The target is a bacterial dinitrogenase iron-molybdenum cofactor biosynthesis domain-containing protein, or possibly one domain of it: MNPLIAVTSQNRKTVTSHAGLCRKFWLYPIENGMPGERRLVELAKDESFRATPGGLPAALTGITAFISQGMGQGMLMRLQRMGVQGWITAEADPDAAVQAFLRGEASAQPEEHGPEQDHDHEDEDED

The starting binder is an antibody Fv, with heavy-chain and light-chain variable domains: VH: EVQLQQSGPELVKPGASVKISCKASGYTFTNYAMHWVKQSHGKSLEWVGYTSAFFGITGYNQKFKSKATLTLDNSSRTAYMELRSLTSEDSAVYYCVRGRNPGIGMNAAYWGQGTTLTVSS VL: DIKMTQSPSSMYASLGERVTITCKASQGDSSTLSWFQQKPGKSPKTLIYRADKLEDGVPSRFSGSGSGQDYSLTISSLEYEDMGIYYCLQHDILTATFGAGTKLELK

This is the structural model for those sequences.
Amino acid sequence: MNPLIAVTSQNRKTVTSHAGLCRKFWLYPIENGMPGERRLVELAKDESFRATPGGLPAALTGITAFISQGMGQGMLMRLQRMGVQGWITAEADPDAAVQAFLRGEASAQPEEHGPEQDHDHEDEDED
Amino acid sequence: EVQLQQSGPELVKPGASVKISCKASGYTFTNYAMHWVKQSHGKSLEWVGYTSAFFGITGYNQKFKSKATLTLDNSSRTAYMELRSLTSEDSAVYYCVRGRNPGIGMNAAYWGQGTTLTVSS
Amino acid sequence: DIKMTQSPSSMYASLGERVTITCKASQGDSSTLSWFQQKPGKSPKTLIYRADKLEDGVPSRFSGSGSGQDYSLTISSLEYEDMGIYYCLQHDILTATFGAGTKLELK
């Protein structure tokens, strides 16, 4: 089974700035160490990170890594408990983000825990 | 406190095989690719290949694909390189190298102390 | 195949002198370029990663610069302990190519 990397991409063009409410993802199979042909997946209506506390939405079953431009400590800890590597990219292009991860570039820092940043127990309200 | 401890020097005859080990400590072994590098004549550095437990894959520089076999033992946190059909051209110092961050690419950060291999008739 | 052209192959310099070593890479970019020092009898030690990021514990007299195909390692004021061989490395996901090395000797 090839490793599978998910990239948040709500608009299908760029990496999403916050992972928690994203419903669309590019899935990249890793074939012989290189990204293969990506496919778009979308969470079902009743499928979300909020609806699956402590786990992954069904559409993301089997991923080994999860990439976004931003996520909080709570998301990173959830991913770690599932054996999934969370990685925060500076790249806006999903293909470039996967390449940077595979090259071994460092993850950016998770969103800070300030008064306005305590979101690790609840979905964020992005409209 | 990342440490990579390699097995000791080897003196072997042409035609034999040798297995060099690299025991890792101070980090989560399965999260990082382990790379191997050959240094000939105290100067020339060549990348041999890598192995990644995280991705379940191993890759080789084409020059070394028929010479080297790279493996891991996750329970002992040890990487291995076996070199076969040895000739005098295989005499070198061999290093294990861990990358800076998770992933595959050799963004080298930590080097083992080296294992000297001498192939002598 | 990536080619790495490192210059010079060897050089002599005096204590306190500014030293510059160059590396030309046929492919890759600054995010994938590193510099290493190998002192006599020792394994290589990483000095610079991502072309210009100083590794922890490396003296600030070392710096890296460059982009595209052209990269430099600079020692602002040479010290006795800087004697050794210096290498550049260009990597990608599945490749790694070293420069041929620059032997730095003190006058």
């Amino acid at each position: 089974m090839n490793p599978l990397i998910a990239v948040t991409s709500q608009n299908r063009k760029t990496v999403t700035s916050h992972a928690g409410l994203c419903r669309k993802f590019w899935l990249y199979p890793i074939e012989n160490g290189m990204p293969g042909e990506r496919r778009l997946v979308e969470l079902a209506k009743d499928e979300s990170f909020r609806a699956t506390p402590g786990g992954l939405p069904a559409a993301l079953t089997g991923i080994t890594a999860f990439i976004s431009q931003g996520m909080g400590q709570g998301m990173l800890m959830r991913l770690q408990r599932m054996g999934v590597q969370g990685w925060i990219t500076a790249e806006a292009d999903p293909d470039a983000a996967v390449q940077a991860f595979l090259r071994g570039e460092a993850s950016a820092q998770p969103e800070e825990h300030g008064p306005e940043q305590d979101h690790d127990h609840e979905d964020e309200d992005e409209d | 406190e990342v440490q990579l401890q390699q097995s000791g020097p080897e003196l072997v005859k042409p035609g034999a095989s040798v297995k060099i080990s690299c025991k890792a400590s101070g980090y989560t072994f399965t999260n990082y690719a382990m790379h191997w590098v050959k240094q000939s004549h105290g100067k020339s550095l060549e990348w041999v290949g890598y192995t990644s437990a995280f991705f379940g894959i191993t890759g080789y520089n084409q020059k070394f694909k028929s010479k080297a076999t790279l493996t891991l033992d996750n329970s002992s946190r040890t990487a291995y390189m076996e070199l076969r059909s040895l000739t005098s051209e295989d005499s070198a110092v061999y290093y294990c190298v861990r990358g800076r961050n998770p992933g595959i690419g050799m963004n080298a950060a930590y080097w083992g102390q080296g294992t000297t291999l001498t192939v002598s008739s | 195949d990536i080619k790495m052209t490192q210059s010079p192959s060897s050089m002599y310099a005096s204590l306190g002198e500014r030293v510059t070593i160059t590396c030309k890479a046929s492919q890759g970019d600054s995010s994938t370029l590193s510099w290493f020092q190998q002192k006599p009898g020792k394994s290589p030690k990483t000095l610079i990663y991502r072309a210009d990021k100083l590794e922890d514990g490396v003296p600030s007299r070392f710096s890296g610069s460059g982009s595209g195909q052209d990269y430099s390692l600079t020692i602002s004021s040479l010290e006795y302990e800087d004697m050794g061989i210096y290498y550049c490395l260009q990597h990608d996901i599945l490749t790694a190519t070293f420069g041929a090395g620059t032997k730095l000797e003190l006058k």

The site centres on the target's helical residues Gln99, Phe101, Leu102 and Arg103, and the loop that follows from Gly104 to Ala106. Around them lie loop residues Pro3, Gly33, Met34 and Thr64, and strand residue Gln85. The antibody approaches mainly with CDR-H2, CDR-H3 and CDR-L3. Numbering is sequential along each chain and follows no antibody scheme.

All structures and binding outcomes here are computed predictions, not experimental measurements. Each step makes one mutation in the parent sequence, meaning the best design so far.

## Step 1: heavy-chain I57E

What happens when Ile57 in CDR-H2 becomes glutamate?

Result: Predicted affinity falls sharply. Ile57 only grazes the target's Gly33, whereas Glu57 lies against Asn32 and hydrogen-bonds to the backbone of Asn32 and Gly33. New bonds need not be a net gain: these may fail to repay the cost of drawing a charged group out of water. The parent sequence stays.

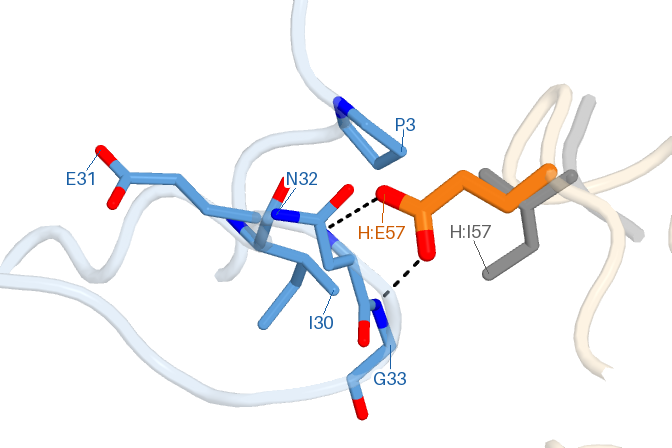
Heavy-chain I57E near target Asn32 and Gly33, with the old side chain gray, the new one orange and target residues blue. Here and below, any dashes link polar atoms that lie close in one sampled model; the text follows the consensus of the predictions, so the two can differ.

## Step 2: light-chain L94Y

How does tyrosine fare in place of Leu94 in CDR-L3?

Result: The mutation is predicted to weaken binding. Both residues rest on the target's Gly33 and Met34, and tyrosine adds a hydrogen bond to the Gly33 backbone. Heavy-chain Ile57 gains contact with target Asn32, but heavy-chain Ile104 loses Gly33 and light-chain Ile93 loses Met34. The larger ring seems to disturb its neighbours' packing, and leucine remains.

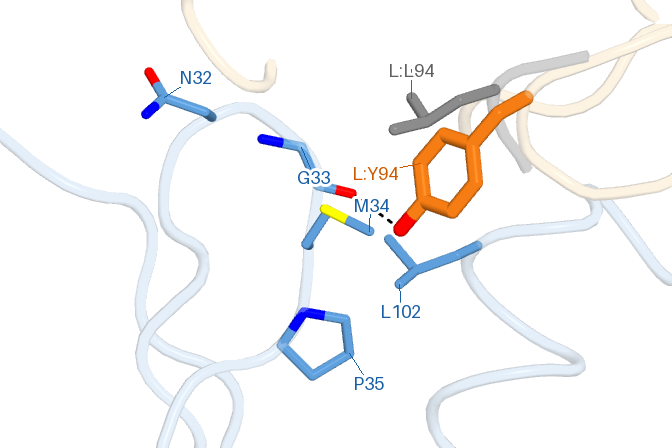
Light-chain L94Y beside target Gly33 and Met34.

## Step 3: heavy-chain F55R

What does arginine do at position 55 of CDR-H2?

Result: Predicted affinity drops steeply. Phe55 sits against the target's Pro3, Phe101 and Leu102, a nonpolar patch. The arginine variant yields no reliable bound structure, so its contacts are unknown, but a charge is probably ill suited to that surface. The mutation is discarded.

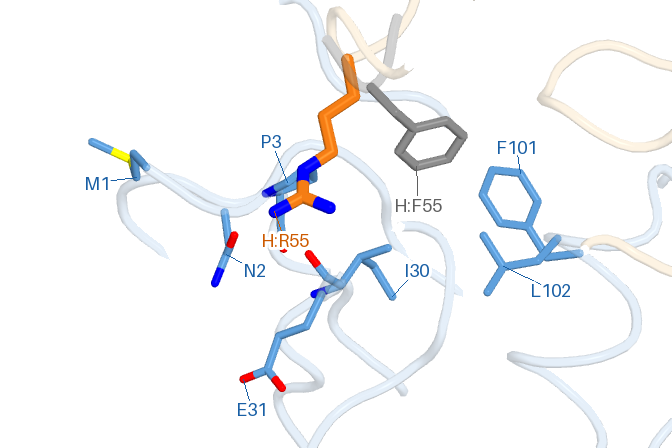
Heavy-chain F55R laid onto the parent's pose, near target Pro3, Phe101 and Leu102.

## Step 4: heavy-chain F55W

And if the same phenylalanine becomes tryptophan?

Result: This variant is a poorer predicted binder. Trp55 keeps the contacts with target Pro3, Phe101 and Leu102 and also reaches Ile5. The contacts alone do not explain the decline, though the bulkier ring may fit less comfortably. Phe55 stays.

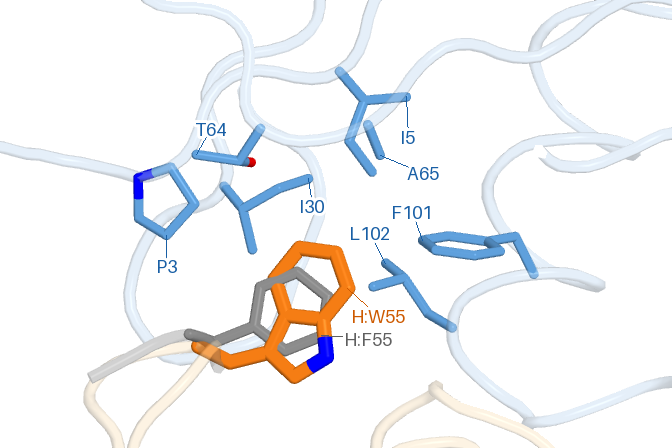
Heavy-chain F55W among target Pro3, Ile5, Phe101 and Leu102.

## Step 5: heavy-chain I104E

What follows from replacing Ile104 in CDR-H3 with glutamate?

Result: The change is predicted to impair binding severely. Ile104 nestles against the target's Gly33 and Leu102, and its backbone hydrogen-bonds to that of Leu102. The glutamate variant cannot be placed on the target with confidence. A carboxylate is presumably a poor substitute for hydrocarbon here, and the parent sequence is unchanged.

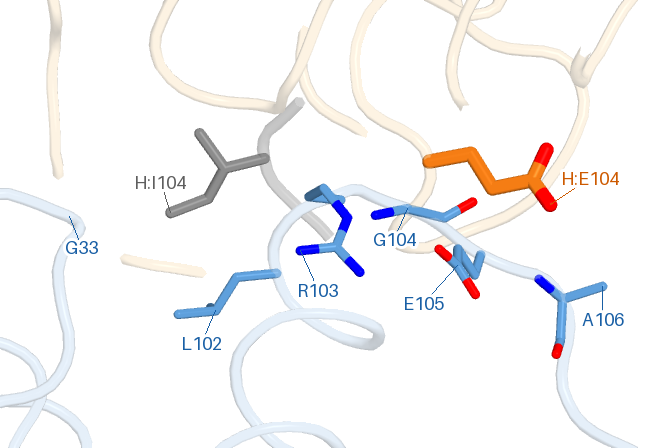
Heavy-chain I104E laid onto the parent's pose, near target Gly33 and Leu102.

## Step 6: heavy-chain I104V

How does valine, one carbon smaller than isoleucine, do at that position?

Result: Predicted affinity falls. Val104 keeps both the packing and the backbone hydrogen bond with target Leu102, but no longer reaches Gly33. This suggests that length matters here as well as nonpolar character. Isoleucine is retained.

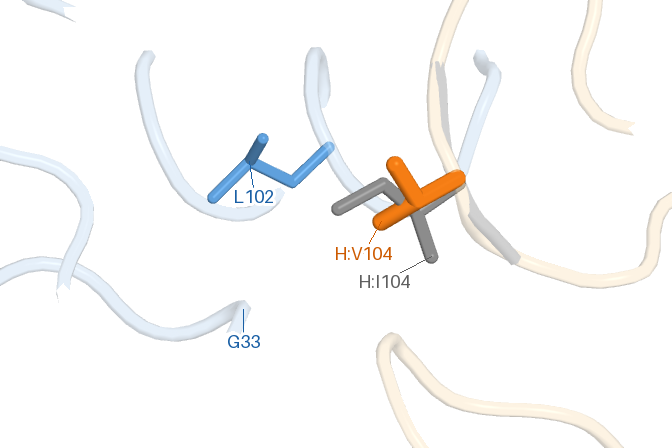
Heavy-chain I104V with target Gly33 and Leu102.

## Step 7: heavy-chain F54Y

What is the effect of adding a hydroxyl to Phe54 in CDR-H2?

Result: Tyrosine is predicted to impair binding. Phe54 leans on the target's Thr64 and Gln85. Tyr54 keeps Thr64, trades Gln85 for Phe101, and hydrogen-bonds to Thr64 and to the backbone of Thr64 and Ala65. Accommodating a larger, more polar side chain may cost more than those bonds return. The mutation is not kept.

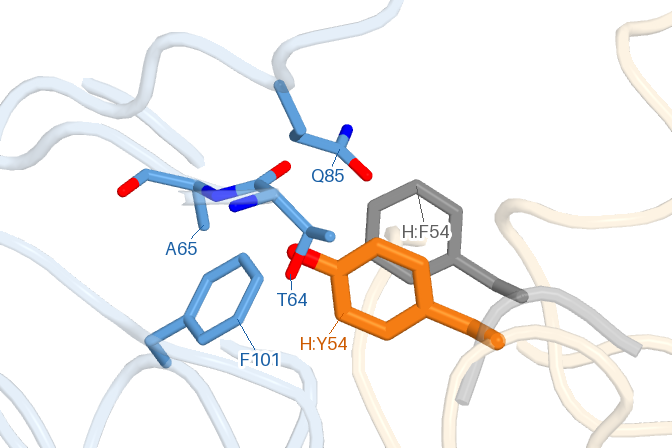
Heavy-chain F54Y near target Thr64, Ala65, Gln85 and Phe101.

## Step 8: heavy-chain F54L

What about leucine at the same position?

Result: Predicted affinity rises. Leu54 holds on to target Thr64 and, in this model, lets go of Gln85, while neighbouring heavy-chain Phe55 gains contact with target Ile5. A smaller nonpolar residue may let Phe55 settle further into its patch. F54L enters the parent sequence.

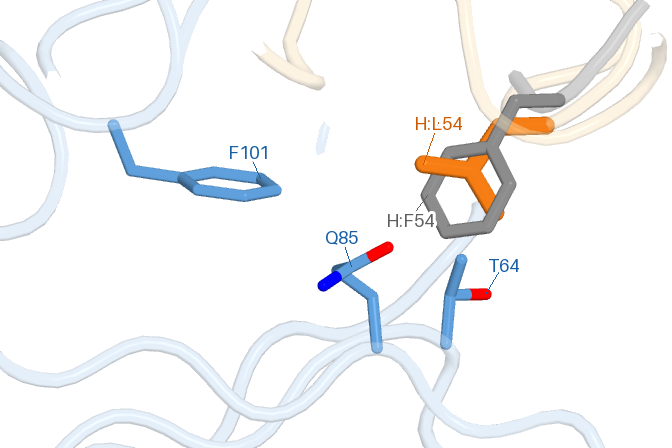
Heavy-chain F54L near target Thr64, Gln85 and Phe101.

## Step 9: heavy-chain N101K

What happens if Asn101 in CDR-H3 becomes lysine?

Result: The variant is a far poorer predicted binder. Asn101 lies along the target's Gly104, Glu105 and Ala106, hydrogen-bonding to the Gly104 backbone. Lysine could in principle pair with Glu105, yet no dependable pose emerges. There may be too little room for a long side chain. The parent sequence stands.

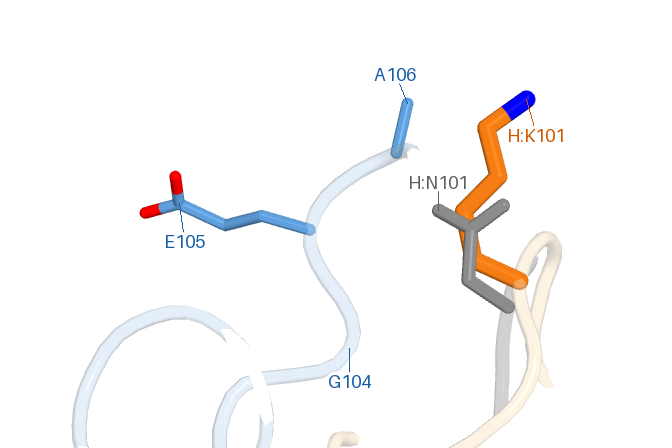
Heavy-chain N101K beside target Gly104, Glu105 and Ala106.

## Step 10: light-chain R50K

Does it matter whether position 50 of CDR-L2 is arginine or lysine?

Result: Predicted affinity is about the same. Arg50 forms a salt bridge with the target's Glu105, which Lys50 only brushes. The bridge may contribute little, or a nearby positive charge may be enough. With nothing gained, arginine stays.

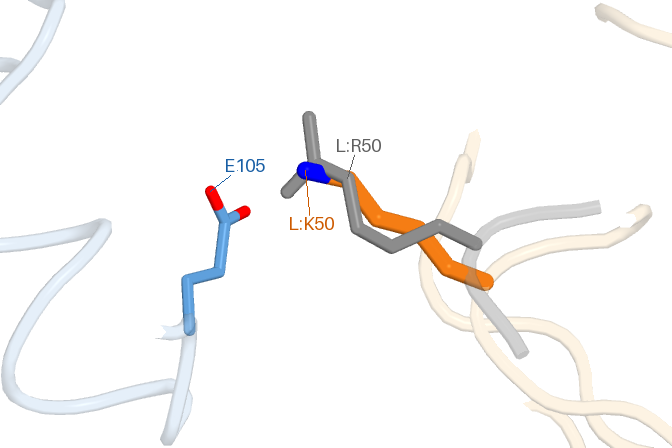
Light-chain R50K with target Glu105.

## Step 11: heavy-chain N101G

What if Asn101 in CDR-H3 loses its side chain altogether?

Result: Glycine is predicted to strengthen binding. The asparagine's contacts with target Gly104, Glu105 and Ala106 give way to a backbone-to-backbone hydrogen bond with Gly104. Heavy-chain Arg100 now meets target Ala106, and heavy-chain Pro102 meets target Trp87 and Phe101, although heavy-chain Ile104 loses its packing on Leu102.

Glycine's small size and flexibility probably let the loop lie closer to the target, which would also fit the lysine result. The parent sequence now carries F54L/N101G in the heavy chain.

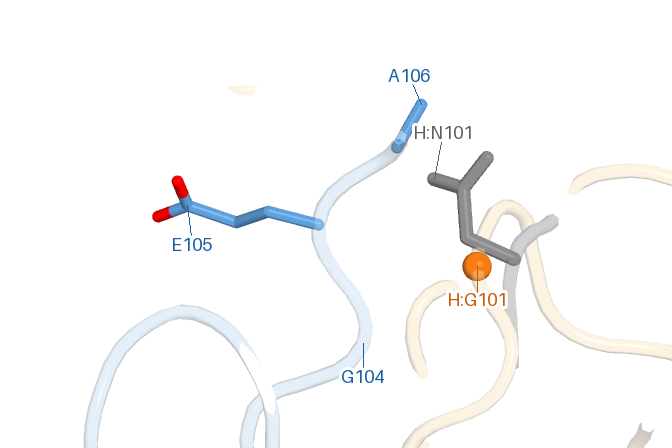
Heavy-chain N101G beside target Gly104, Glu105 and Ala106.

## Step 12: heavy-chain I104G

How does glycine fare further along CDR-H3, in place of Ile104?

Result: Predicted affinity falls a long way. The packing on target Gly33 and the backbone bond to Leu102 disappear, leaving only a glancing touch on Leu102. In the heavy chain, Ile57 picks up target Gly33, but Phe55 loses Ile5, Arg100 loses Ala106, and Gly101 loses its bond to target Gly104. Taken with glutamate and valine, this suggests that a full-sized nonpolar side chain here anchors the loop. Ile104 remains.

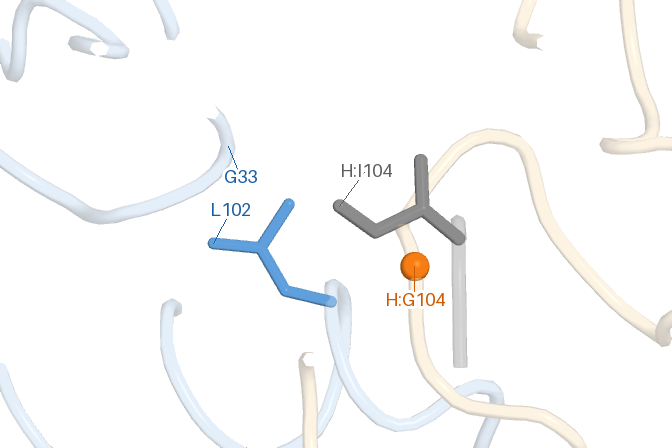
Heavy-chain I104G with target Gly33 and Leu102.

## Step 13: heavy-chain F55L

What does leucine do in place of Phe55 in CDR-H2?

Result: Predicted binding is essentially unchanged. In the parent sequence, Phe55 touches the target's Pro3, Ile5, Thr64, Phe101 and Leu102, while Leu55 keeps only Pro3. The contacts do not explain why this costs so little. Alongside arginine and tryptophan, the result suggests that moderate size and nonpolar character matter more than an aromatic ring. Phe55 is kept.

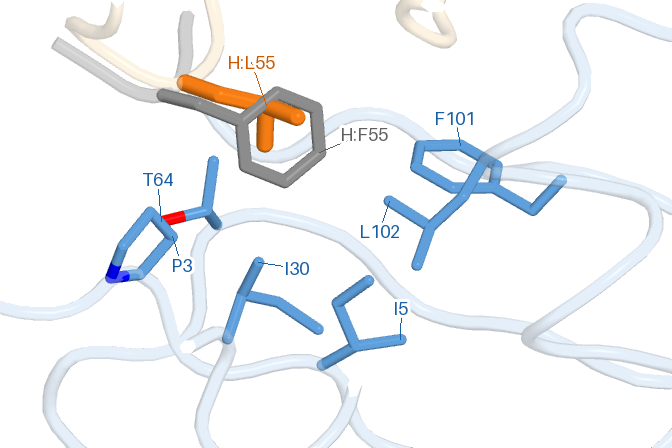
Heavy-chain F55L among target Pro3, Ile5, Thr64, Phe101 and Leu102.

## Step 14: heavy-chain N107A

What is the effect of trimming Asn107 in CDR-H3 to alanine?

Result: Predicted affinity holds roughly level. Ala107 still rests on the target's Gly104 but lacks asparagine's hydrogen bond to that backbone, and heavy-chain Phe55 loses contact with target Thr64. Neither interaction appears essential. The parent sequence keeps Asn107.

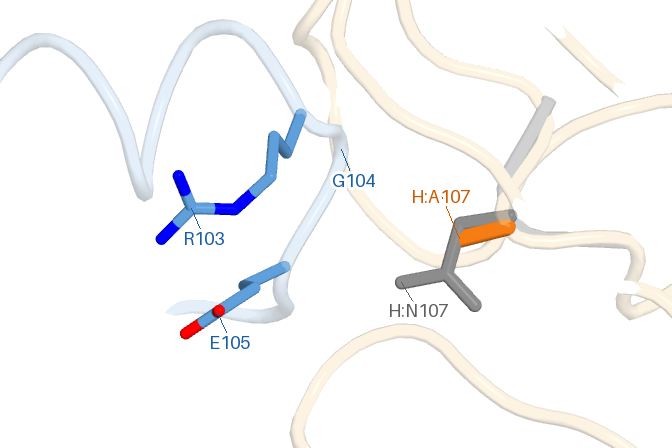
Heavy-chain N107A near target Arg103, Gly104 and Glu105.

## Step 15: light-chain D92Y

What happens when Asp92 in CDR-L3 becomes tyrosine?

Result: The mutation is predicted to weaken binding greatly. Asp92 forms a salt bridge with the target's Arg103, whereas Tyr92 finds no lasting contact with the target. Losing the charge pair is the likely cause, although the added bulk could also contribute. Aspartate stays.

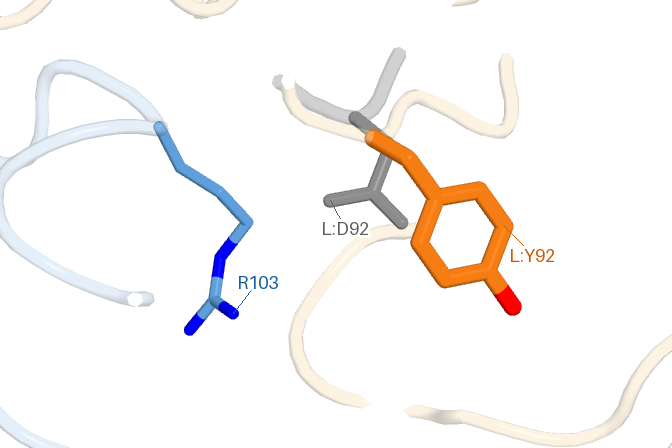
Light-chain D92Y with target Arg103.

## Step 16: heavy-chain G103P

How does CDR-H3 respond to proline in place of Gly103?

Result: The variant is a poorer predicted binder. The glycine only skims the target's Phe101, Leu102 and Gly104, while proline presses against Phe101 and Leu102. However, heavy-chain Phe55 loses target Phe101, and heavy-chain Ile104 loses its backbone bond to Leu102. The rigid ring probably distorts the loop and crowds Phe55, so glycine is retained.

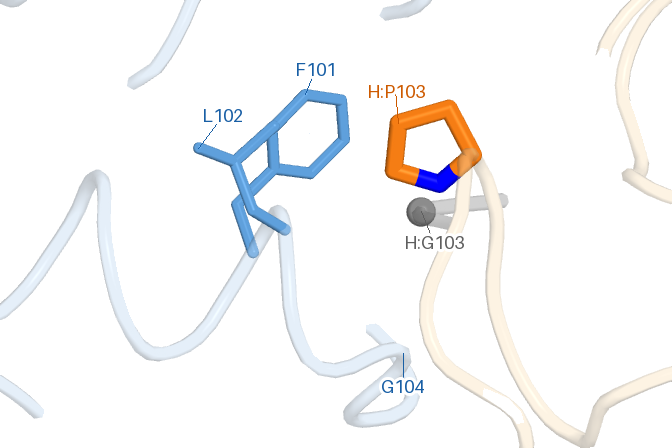
Heavy-chain G103P near target Phe101, Leu102 and Gly104.

## What this target wants

The best design carries heavy-chain F54L/N101G and is a better predicted binder than the start, with a confidently modelled interface: VH: EVQLQQSGPELVKPGASVKISCKASGYTFTNYAMHWVKQSHGKSLEWVGYTSALFGITGYNQKFKSKATLTLDNSSRTAYMELRSLTSEDSAVYYCVRGRGPGIGMNAAYWGQGTTLTVSS VL: DIKMTQSPSSMYASLGERVTITCKASQGDSSTLSWFQQKPGKSPKTLIYRADKLEDGVPSRFSGSGSGQDYSLTISSLEYEDMGIYYCLQHDILTATFGAGTKLELK

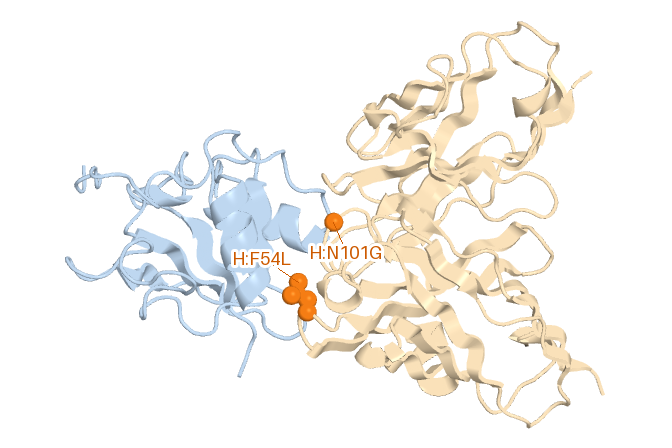
The whole final complex, with the target pale blue, the binder pale orange and side chains that differ from the start as orange spheres.

The predictions favor a CDR-H3 that lies close to the target and bonds backbone to backbone: heavy-chain Gly101 with target Gly104, and heavy-chain Ile104 and Gly105 with target Leu102. Glycine does best of the residues tried at heavy-chain positions 101 and 103, flanking Pro102, which rests on target Gln85, Trp87 and Phe101. Heavy-chain position 104 instead calls for isoleucine's reach toward target Gly33.

In CDR-H2, the predictions favor medium-sized nonpolar side chains. Leucine suits position 54, touching target Thr64 and, in the final model, Gln85. Phenylalanine or leucine suits position 55, facing the patch around target Pro3 and Leu102.

In the light chain, they favor Asp92 paired with target Arg103, and Leu94 on Met34. His91 and Ile93 also meet Arg103 but are untested. Light-chain position 50 tolerates arginine or lysine, and heavy-chain position 107 asparagine or alanine.

The predictions argue against the charged residues tried at heavy-chain positions 55, 57, 101 and 104, against shortening Ile104, and against stiffening heavy-chain position 103. They also disfavor larger aromatic residues at heavy-chain positions 54 and 55 and light-chain position 94, even when these add contacts or hydrogen bonds.